The starting design is an 85-residue minibinder that lays its third strand alongside a strand of its target, alpha-acetolactate decarboxylase from Flavobacteriaceae. Backbone hydrogen bonds pair the two strands, and the binder's second helix adds charged and hydrophobic contacts beside them. All structures and outcomes here are computed predictions, and none has been tested experimentally.

Target sequence: MNFKTILSLVLCSFFAWQLSAQMPKVYAVGAMKDMGSTYDLNMDLDTISTKKHLYGMGPYDKMKGEITVVDGKPYYASAFVDGAYVVDKNWNIKSPFFVYSNVGSWEVYTIEGDFNSVQNIQEAVAKMAKANGYDLEQPFAFKIKGEFDALSAHIVTPRLPEVEGYRDGIKSQKFSFEDTKGEFIGFYSEHHQGVFTHMDGFVHVHFLMKDKSFMGHLDEITTKGKTFKLYLPKK

Starting binder: GITLKMEGKEKDGYVFFKVRVINTDDDGNGKNKFDDEFFVRIPASLRKEAEKRFKAYAKEISEMDSSSVTFEEIRDFVKKLLLGR

A model of the two together, with the target as the first chain:
């Protein structure tokens, strides 16, 4: 093999390596819009083949709580009408719909977060991702870490047994926190409304408190004059 | 043997329990067979009865054959004891 042939093979290998670098795939099993009145359990977390560096979220069981998988740790939370709740870990749990991705490494950005809603989080994530060459036509996981002035989150609770039409009986318990450290775990997609994001938005966001004493679905966020670390999957 | 540990902190009319479940049997590598934790929040008005049920179970389980129980079985039972459900 002559020098020109060796150089061509080296350059082709380098170029092929560059072309294979891409964002971690996002998987979705089931859909919010397809839960119906029975809330069929389409996802068994124990069957996920690769749990290393896994991030994911969905409702726990037939709307009995919330699931957030954080870097291979499968948190789930259950709540009760008297304000009691449990935060625990288990792979042997199921969900009617579940979105997940294995993210082994992250790019970290500093963002300024004057947030008054989850919509502002969506806008900040989209702006930073676009500015840094992310393809917004593709779904991706993200994290936001910091100290939040005020937030509220909910944990869905079991349907009321006397209510016909399971969806009409669904309740949630709402919890409010001030001056709270933790992280938002989220998924961004412009093409999955009714699947794993709400019909009017591009994000689905859960909150995990730093000490792990609370986890739930983020409803409201208020911050002023603060900065946060935004984590986007390394390409 | 099974050891249960619990710390409670009251705030805003609730008690936050951090529960640790340890099986001190050797896992074959000089480590505990399992050692893990979970969290339970209940109304503070229920704290005394929840702690009473927990203490009784913690004594009972410490005297049982530790090779026959899993972390998940103990955790699920302790959750019911603390919640009263």
């Amino acid at each position: 093999m002559n020098f020109k042939t060796i150089l061509s093979l080296v350059l082709c290998s380098f170029f092929a390596w560059q072309l294979s670098a891409q964002m971690p795939k996002v998987y979705a099993v089931g859909a919010m819009k397809d839960m119906g009145s029975t809330y069929d359990l389409n996802m068994d977390l124990d069957t996920i083949s690769t749990k290393k560096h896994l991030y994911g979220m969905g409702p726990y069981d037939k709307m009995k709580g919330e699931i957030t998988v954080v870097d291979g740790k499968p948190y789930y939370a259950s709540a009760f009408v008297d304000g009691a709740y449990v935060v625990d870990k288990n792979w042997n749990i199921k969900s009617p719909f579940f979105v997940y991705s294995n993210v082994g490494s992250w790019e970290v950005y500093t963002i300024e977060g004057d947030f008054n809603s989850v919509q502002n989080i969506q806008e900040a994530v989209a702006k930073m991702a676009k500015a840094n060459g992310y393809d917004l036509e593709q779904p991706f996981a993200f994290k936001i870490k910091g100290e939040f002035d005020a937030l509220s989150a909910h944990i869905v609770t079991p349907r009321l047994p006397e209510v016909e039409g399971y969806r009409d009986g669904i309740k949630s318990q709402k919890f409010s926190f001030e001056d709270t450290k933790g992280e938002f775990i989220g998924f961004y997609s412009e093409h999955h409304q009714g699947v794993f994001t709400h019909m009017d938005g591009f994000v689905h966001v859960h909150f995990l408190m730093k000490d792990k004493s609370f986890m739930g679905h983020l409803d409201e966020i208020t911050t002023k004059g603060k900065t946060f670390k935004l984590y986007l999957p390394k390409k | 043997g099974i050891t249960l540990k619990m710390e409670g902190k009251e705030k805003d009319g609730y008690v936050f329990f951090k529960v640790r479940v340890i099986n001190t049997d050797d896992d074959g590598n000089g480590k505990n067979k399992f050692d893990d934790e979970f969290f339970v929040r209940i109304p503070a008005s229920l704290r005394k009865e929840a702690e009473k049920r927990f203490k009784a179970y913690a004594k009972e389980i410490s005297e049982m054959d530790s090779s026959s129980v899993t972390f998940e079985e103990i955790r699920d039972f302790v959750k019911k004891l603390l919640l009263g459900r």

The pairing joins binder Phe39 to target Val87 and binder Arg41 to target Tyr85. Each mutant carries one replacement in the binder and is compared with the parent sequence, meaning the best design up to that point.

What happens with F39N? Besides pairing through its backbone, binder Phe39 rests its ring against Lys212 and Ser213 in a target loop. Computed binding stays about level, and the parent sequence is retained. Asn39 preserves the pairing and hydrogen-bonds to the backbone of target Lys212, while binder Lys18 reaches the backbone of target Asp211. Polar contacts can apparently stand in for the ring.

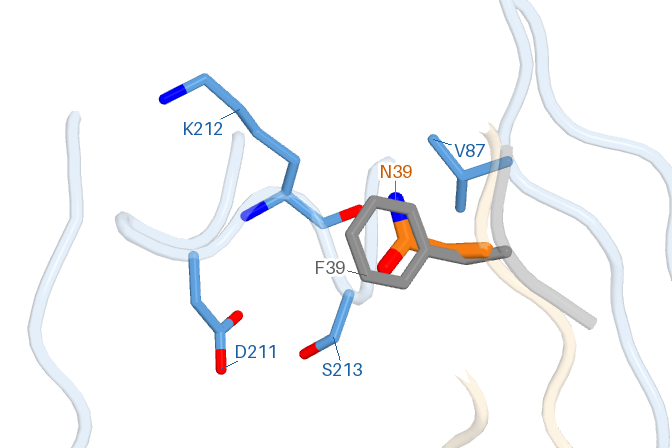
F39N is shown with the old side chain in gray, the new one in orange, and target Val87, Asp211, Lys212 and Ser213 in blue. Here and below, any dashes link polar atoms that lie close in one sampled model; only those that persist from model to model count as bonds in the text.

How does V40Y fare? Binder Val40 lies between the two pairing residues, against target Val86. The mutant is predicted to bind far worse. Tyr40 still touches Val86, so the contacts alone do not explain the drop. A compact valine probably fits between the two proteins more comfortably than a long aromatic side chain.

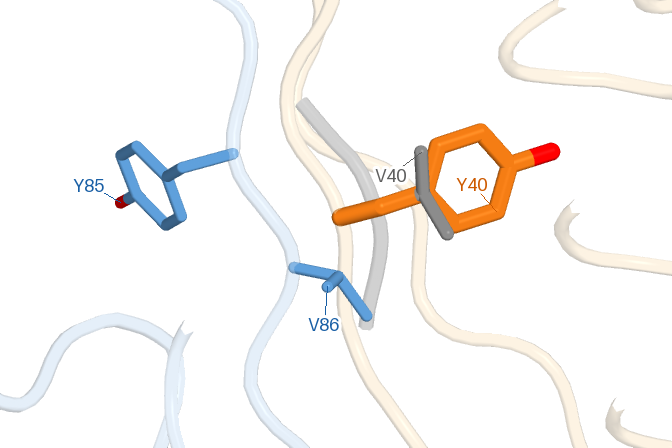
V40Y is shown beside target Tyr85 and Val86.

What does M6A do? Met6, on the binder's first strand, has no lasting contact with the target. The replacement is predicted to boost binding, and it becomes part of the parent sequence. Ala6 makes no steady contact either, so the interface offers no direct explanation. The smaller side chain may change how the binder's own fold settles.

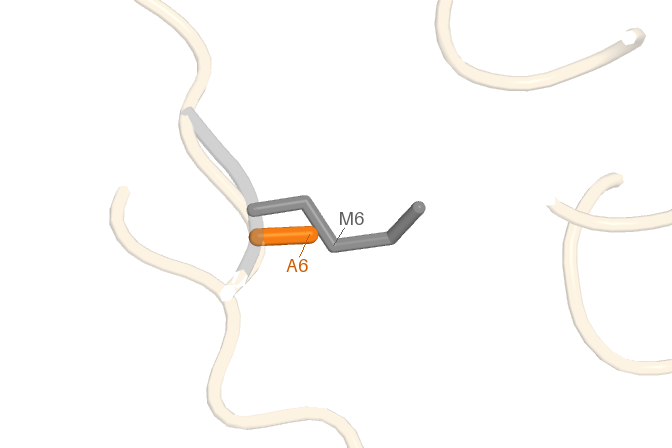
M6A is shown with no target residue near enough to draw.

What about the charge reversal E63K? Glu63, on the binder's first helix, also lacks any persistent target contact. Computed binding is essentially unchanged, and Glu63 stays. Lys63 finds no partner on the target, which is probably why the sign of the charge matters little.

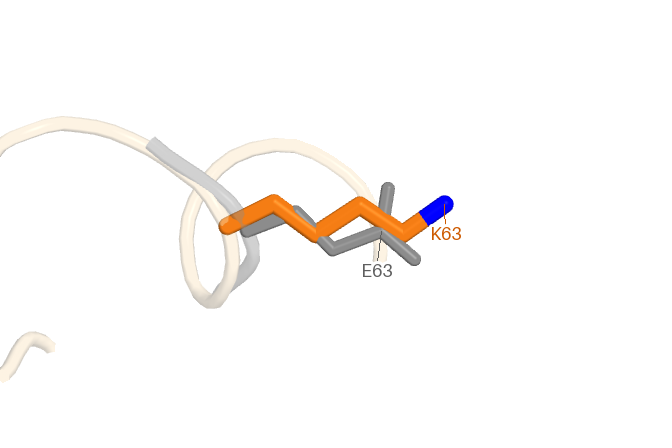
E63K is shown on the binder, with no target residue in range.

What follows from R41W? Binder Arg41 pairs with target Tyr85, lies against the rings of target Tyr85 and Phe175, and hydrogen-bonds to the backbone of target Gly83. Computed binding goes down sharply. The mutant cannot be placed reliably on the target, so its contacts are unknown. A rigid indole probably cannot reproduce arginine's combination of a flexible stem and a polar tip.

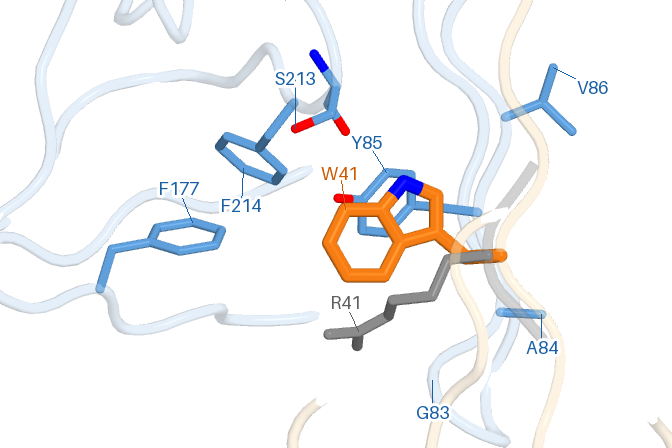
R41W is laid onto the parent sequence's pose, near target Gly83, Tyr85, Phe177 and Phe214.

How does L83Y affect the complex? Leu83, on the binder's second helix, touches target Phe80 and Val86 in the parent sequence. The replacement is predicted to diminish binding greatly. Tyr83 still meets Phe80, but touches target Ala84 in place of Val86. This hydrophobic patch seems to suit a branched aliphatic side chain better than a flat ring with a hydroxyl.

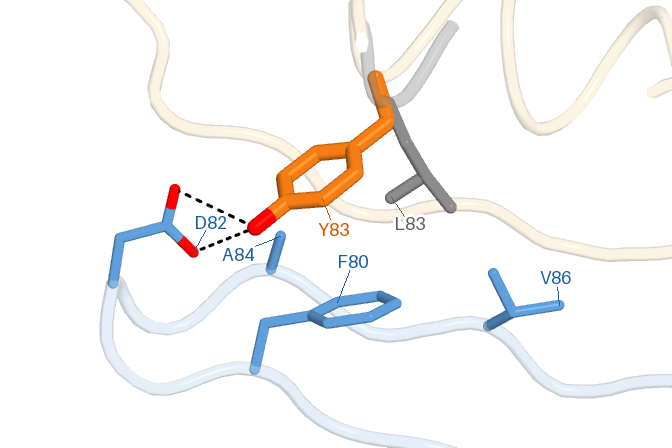
L83Y is shown with target Phe80, Asp82, Ala84 and Val86.

What is the effect of R41A? It trims to a methyl group the binder arginine that reaches target Gly83, Tyr85 and Phe175. This mutant is predicted to bind much worse. Ala41 still pairs with and touches Tyr85 but loses Gly83 and Phe175. Binder Tyr14 moves from Gly83 to Phe175, and binder Lys11 and Phe16 gain contacts while Phe38 and Pro43 lose theirs. The result suggests that backbone pairing alone is not enough at this position.

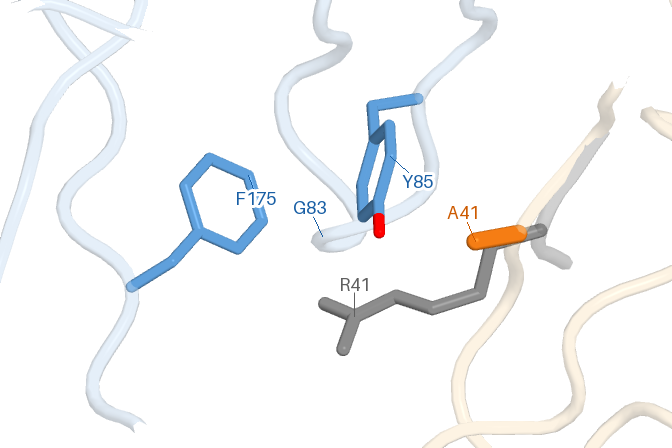
R41A is shown with target Gly83, Tyr85 and Phe175.

Where does F39H lead? It puts a polar ring where binder Phe39 leans on target Lys212 and Ser213. Predicted binding is about the same, and the replacement is not carried forward. His39 keeps both contacts and the pairing with target Val87, adding hydrogen bonds to the backbones of target Asp211 and Lys212. As with asparagine, the new bonds may only repay the cost of taking polar groups out of water.

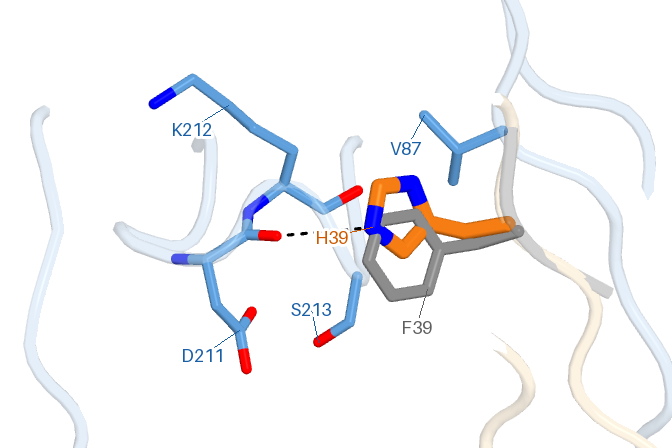
F39H is shown among target Val87, Asp211, Lys212 and Ser213.

How does R41L compare? Leucine offers a purely hydrophobic side chain where binder Arg41 engages target Gly83, Tyr85 and Phe175. Computed binding goes down steeply. The binder shifts, with Leu41 pairing to target Ala84 and touching target Phe175 and Phe177. Binder Lys11 and Asp12 find new contacts, but binder Phe39 no longer pairs with target Val87, and binder Tyr14 and Phe38 lose their partners. Taken with the tryptophan and alanine mutants, this suggests that arginine's reach and polar tip help hold the binder in position.

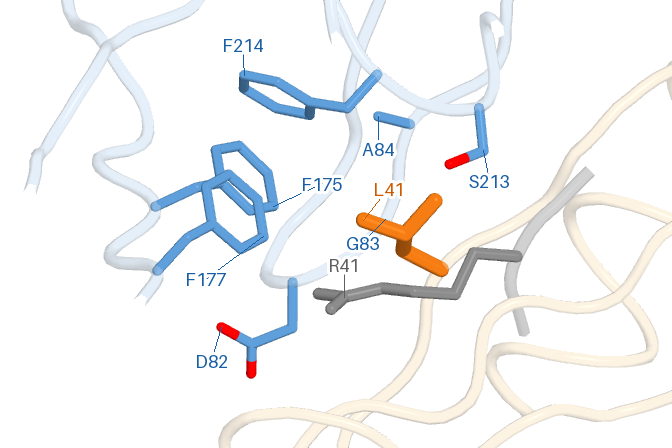
R41L is shown with target residues including Gly83, Ala84, Phe175 and Phe177.

What comes of L46R? Leu46, on the binder's first helix, only grazes target Asp82. The mutant is predicted to bind about as well as the parent sequence, which remains in place. Arg46 forms a salt bridge with Asp82, but binder Arg85 loses its own bridge to that residue. One ion pair appears simply to substitute for another.

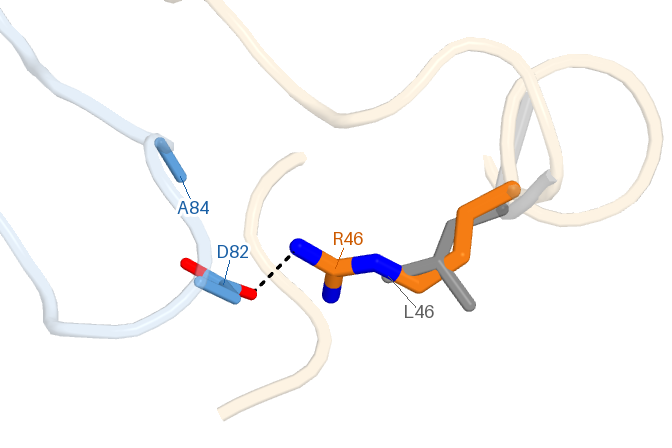
L46R is shown near target Asp82 and Ala84.

What does K79H change? Lys79, on the binder's second helix, hydrogen-bonds to target Tyr76, touches target Val86 and forms a salt bridge with target Asp88. Computed binding holds roughly steady, and Lys79 is kept. His79 gives up Tyr76 but stays against Val86 and hydrogen-bonds to Asp88, while binder Phe39 gains a contact with target Asp211. A full positive charge therefore seems dispensable here, perhaps because binder Arg75 also bridges to Asp88.

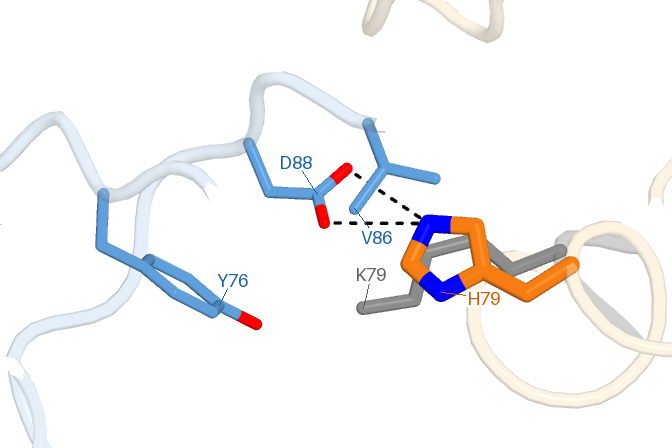
K79H is shown with target Tyr76, Val86 and Asp88.

How does the design respond to Y14I? Tyr14, on the binder's second strand, lies against target Gly83. The mutant is predicted to bind far worse, and no dependable arrangement of the complex emerges. Glycine leaves the target backbone exposed, and a broad ring can plausibly cover that surface in a way that the shorter, branched isoleucine cannot.

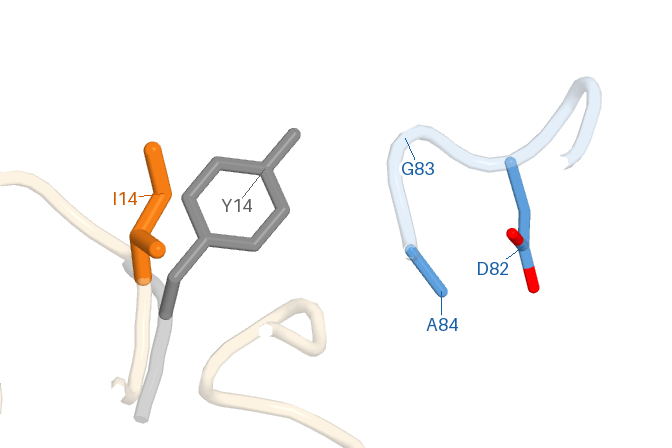
Y14I is shown next to target Asp82, Gly83 and Ala84.

What happens with V40W? Tryptophan takes over the spot where binder Val40 meets target Val86. The replacement is predicted to diminish binding severely, and the binder's position on the target becomes uncertain. Together with the tyrosine mutant, this points to limited room for a large ring in the middle of the paired strand.

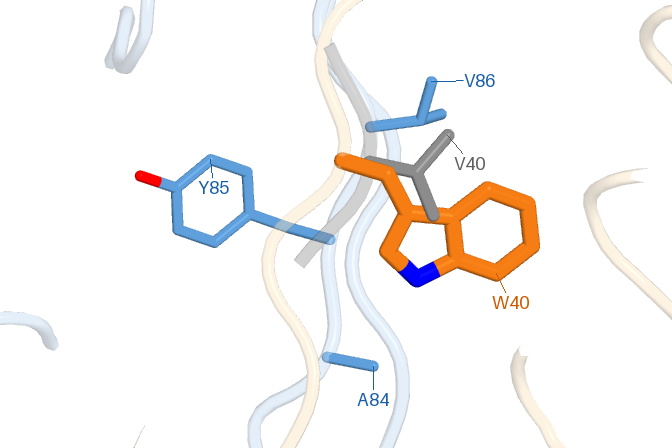
V40W is shown alongside target Ala84, Tyr85 and Val86.

What about R85W, at the binder's last residue? Arg85 touches target Phe80 and forms a salt bridge with target Asp82. The mutant is predicted to bind worse. Trp85 keeps the Phe80 contact but cannot make the bridge, and binder Leu83 loses touch with target Val86. The lost charge, the disturbed packing next door, or both could be responsible.

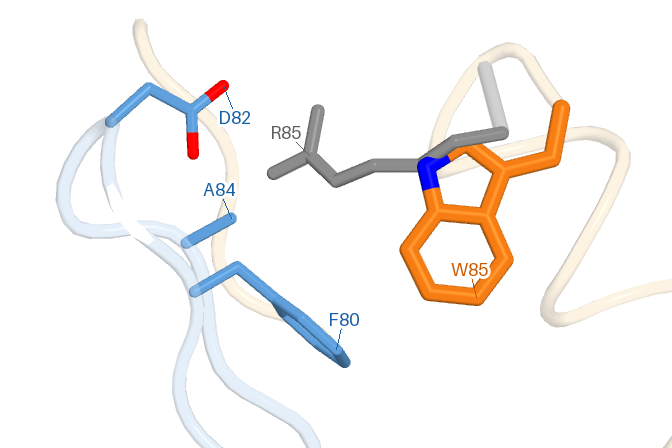
R85W is shown with target Phe80, Asp82 and Ala84.

How does F39P turn out? Binder Phe39 contacts target Lys212 and Ser213 and pairs through its backbone with target Val87. Computed binding goes down a long way, and the mutant has no trustworthy bound structure. Proline lacks the backbone amide hydrogen and fits poorly in a strand, so it probably breaks the pairing that asparagine and histidine both preserve.

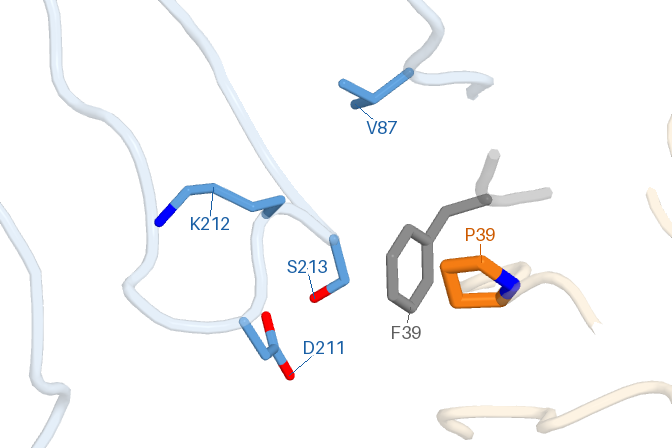
F39P is shown with target Val87, Asp211, Lys212 and Ser213.

What does R75K do? Arg75, on the binder's second helix, lies against target Asp88, forms a salt bridge with it and hydrogen-bonds to the backbone of target Lys89. The mutant is predicted to bind better and becomes the parent sequence. Lys75 makes the same contacts. Elsewhere, binder Glu72 comes close to the like-charged Asp88, and binder Arg85 lets go of target Phe80 and Asp82, so the contacts do not account for the gain. Lysine's smaller charged tip may simply fit this site more easily.

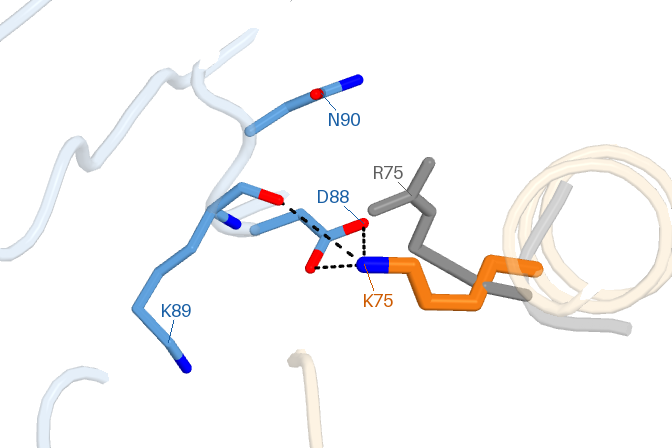
R75K is shown beside target Asp88, Lys89 and Asn90.

The best design overall carries M6A and R75K. It is predicted to bind far better than the starting design, and its interface is modelled with confidence.

Final binder: GITLKAEGKEKDGYVFFKVRVINTDDDGNGKNKFDDEFFVRIPASLRKEAEKRFKAYAKEISEMDSSSVTFEEIKDFVKKLLLGR

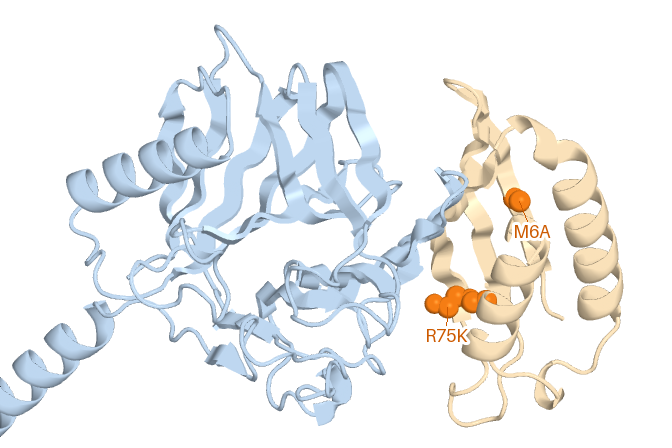
The whole final complex is shown with the target in pale blue, the binder in pale orange, and the side chains changed by M6A and R75K as orange spheres.

The predictions favor a binder that pairs a strand with target Tyr85 and Val87 through its positions 39 and 41. Position 39 accepts phenylalanine, asparagine or histidine, provided the backbone can still pair. The nearby binder positions appear more selective, preferring a compact valine at 40 against target Val86, arginine at 41 to reach target Gly83 and Phe175, and tyrosine at 14 over target Gly83.

On the binder's second helix, the favored residues are leucine at 83 against target Phe80 and Val86, lysine at 75 beside target Asp88, and either lysine or histidine at 79. Away from the interface, alanine is preferred to methionine at binder position 6. Arginine does better than tryptophan at binder position 85, although the best design manages without its contacts. Above all, the predictions argue against proline at binder position 39, large rings at 40, tyrosine at 83, and giving up the binder's Arg41 or Tyr14.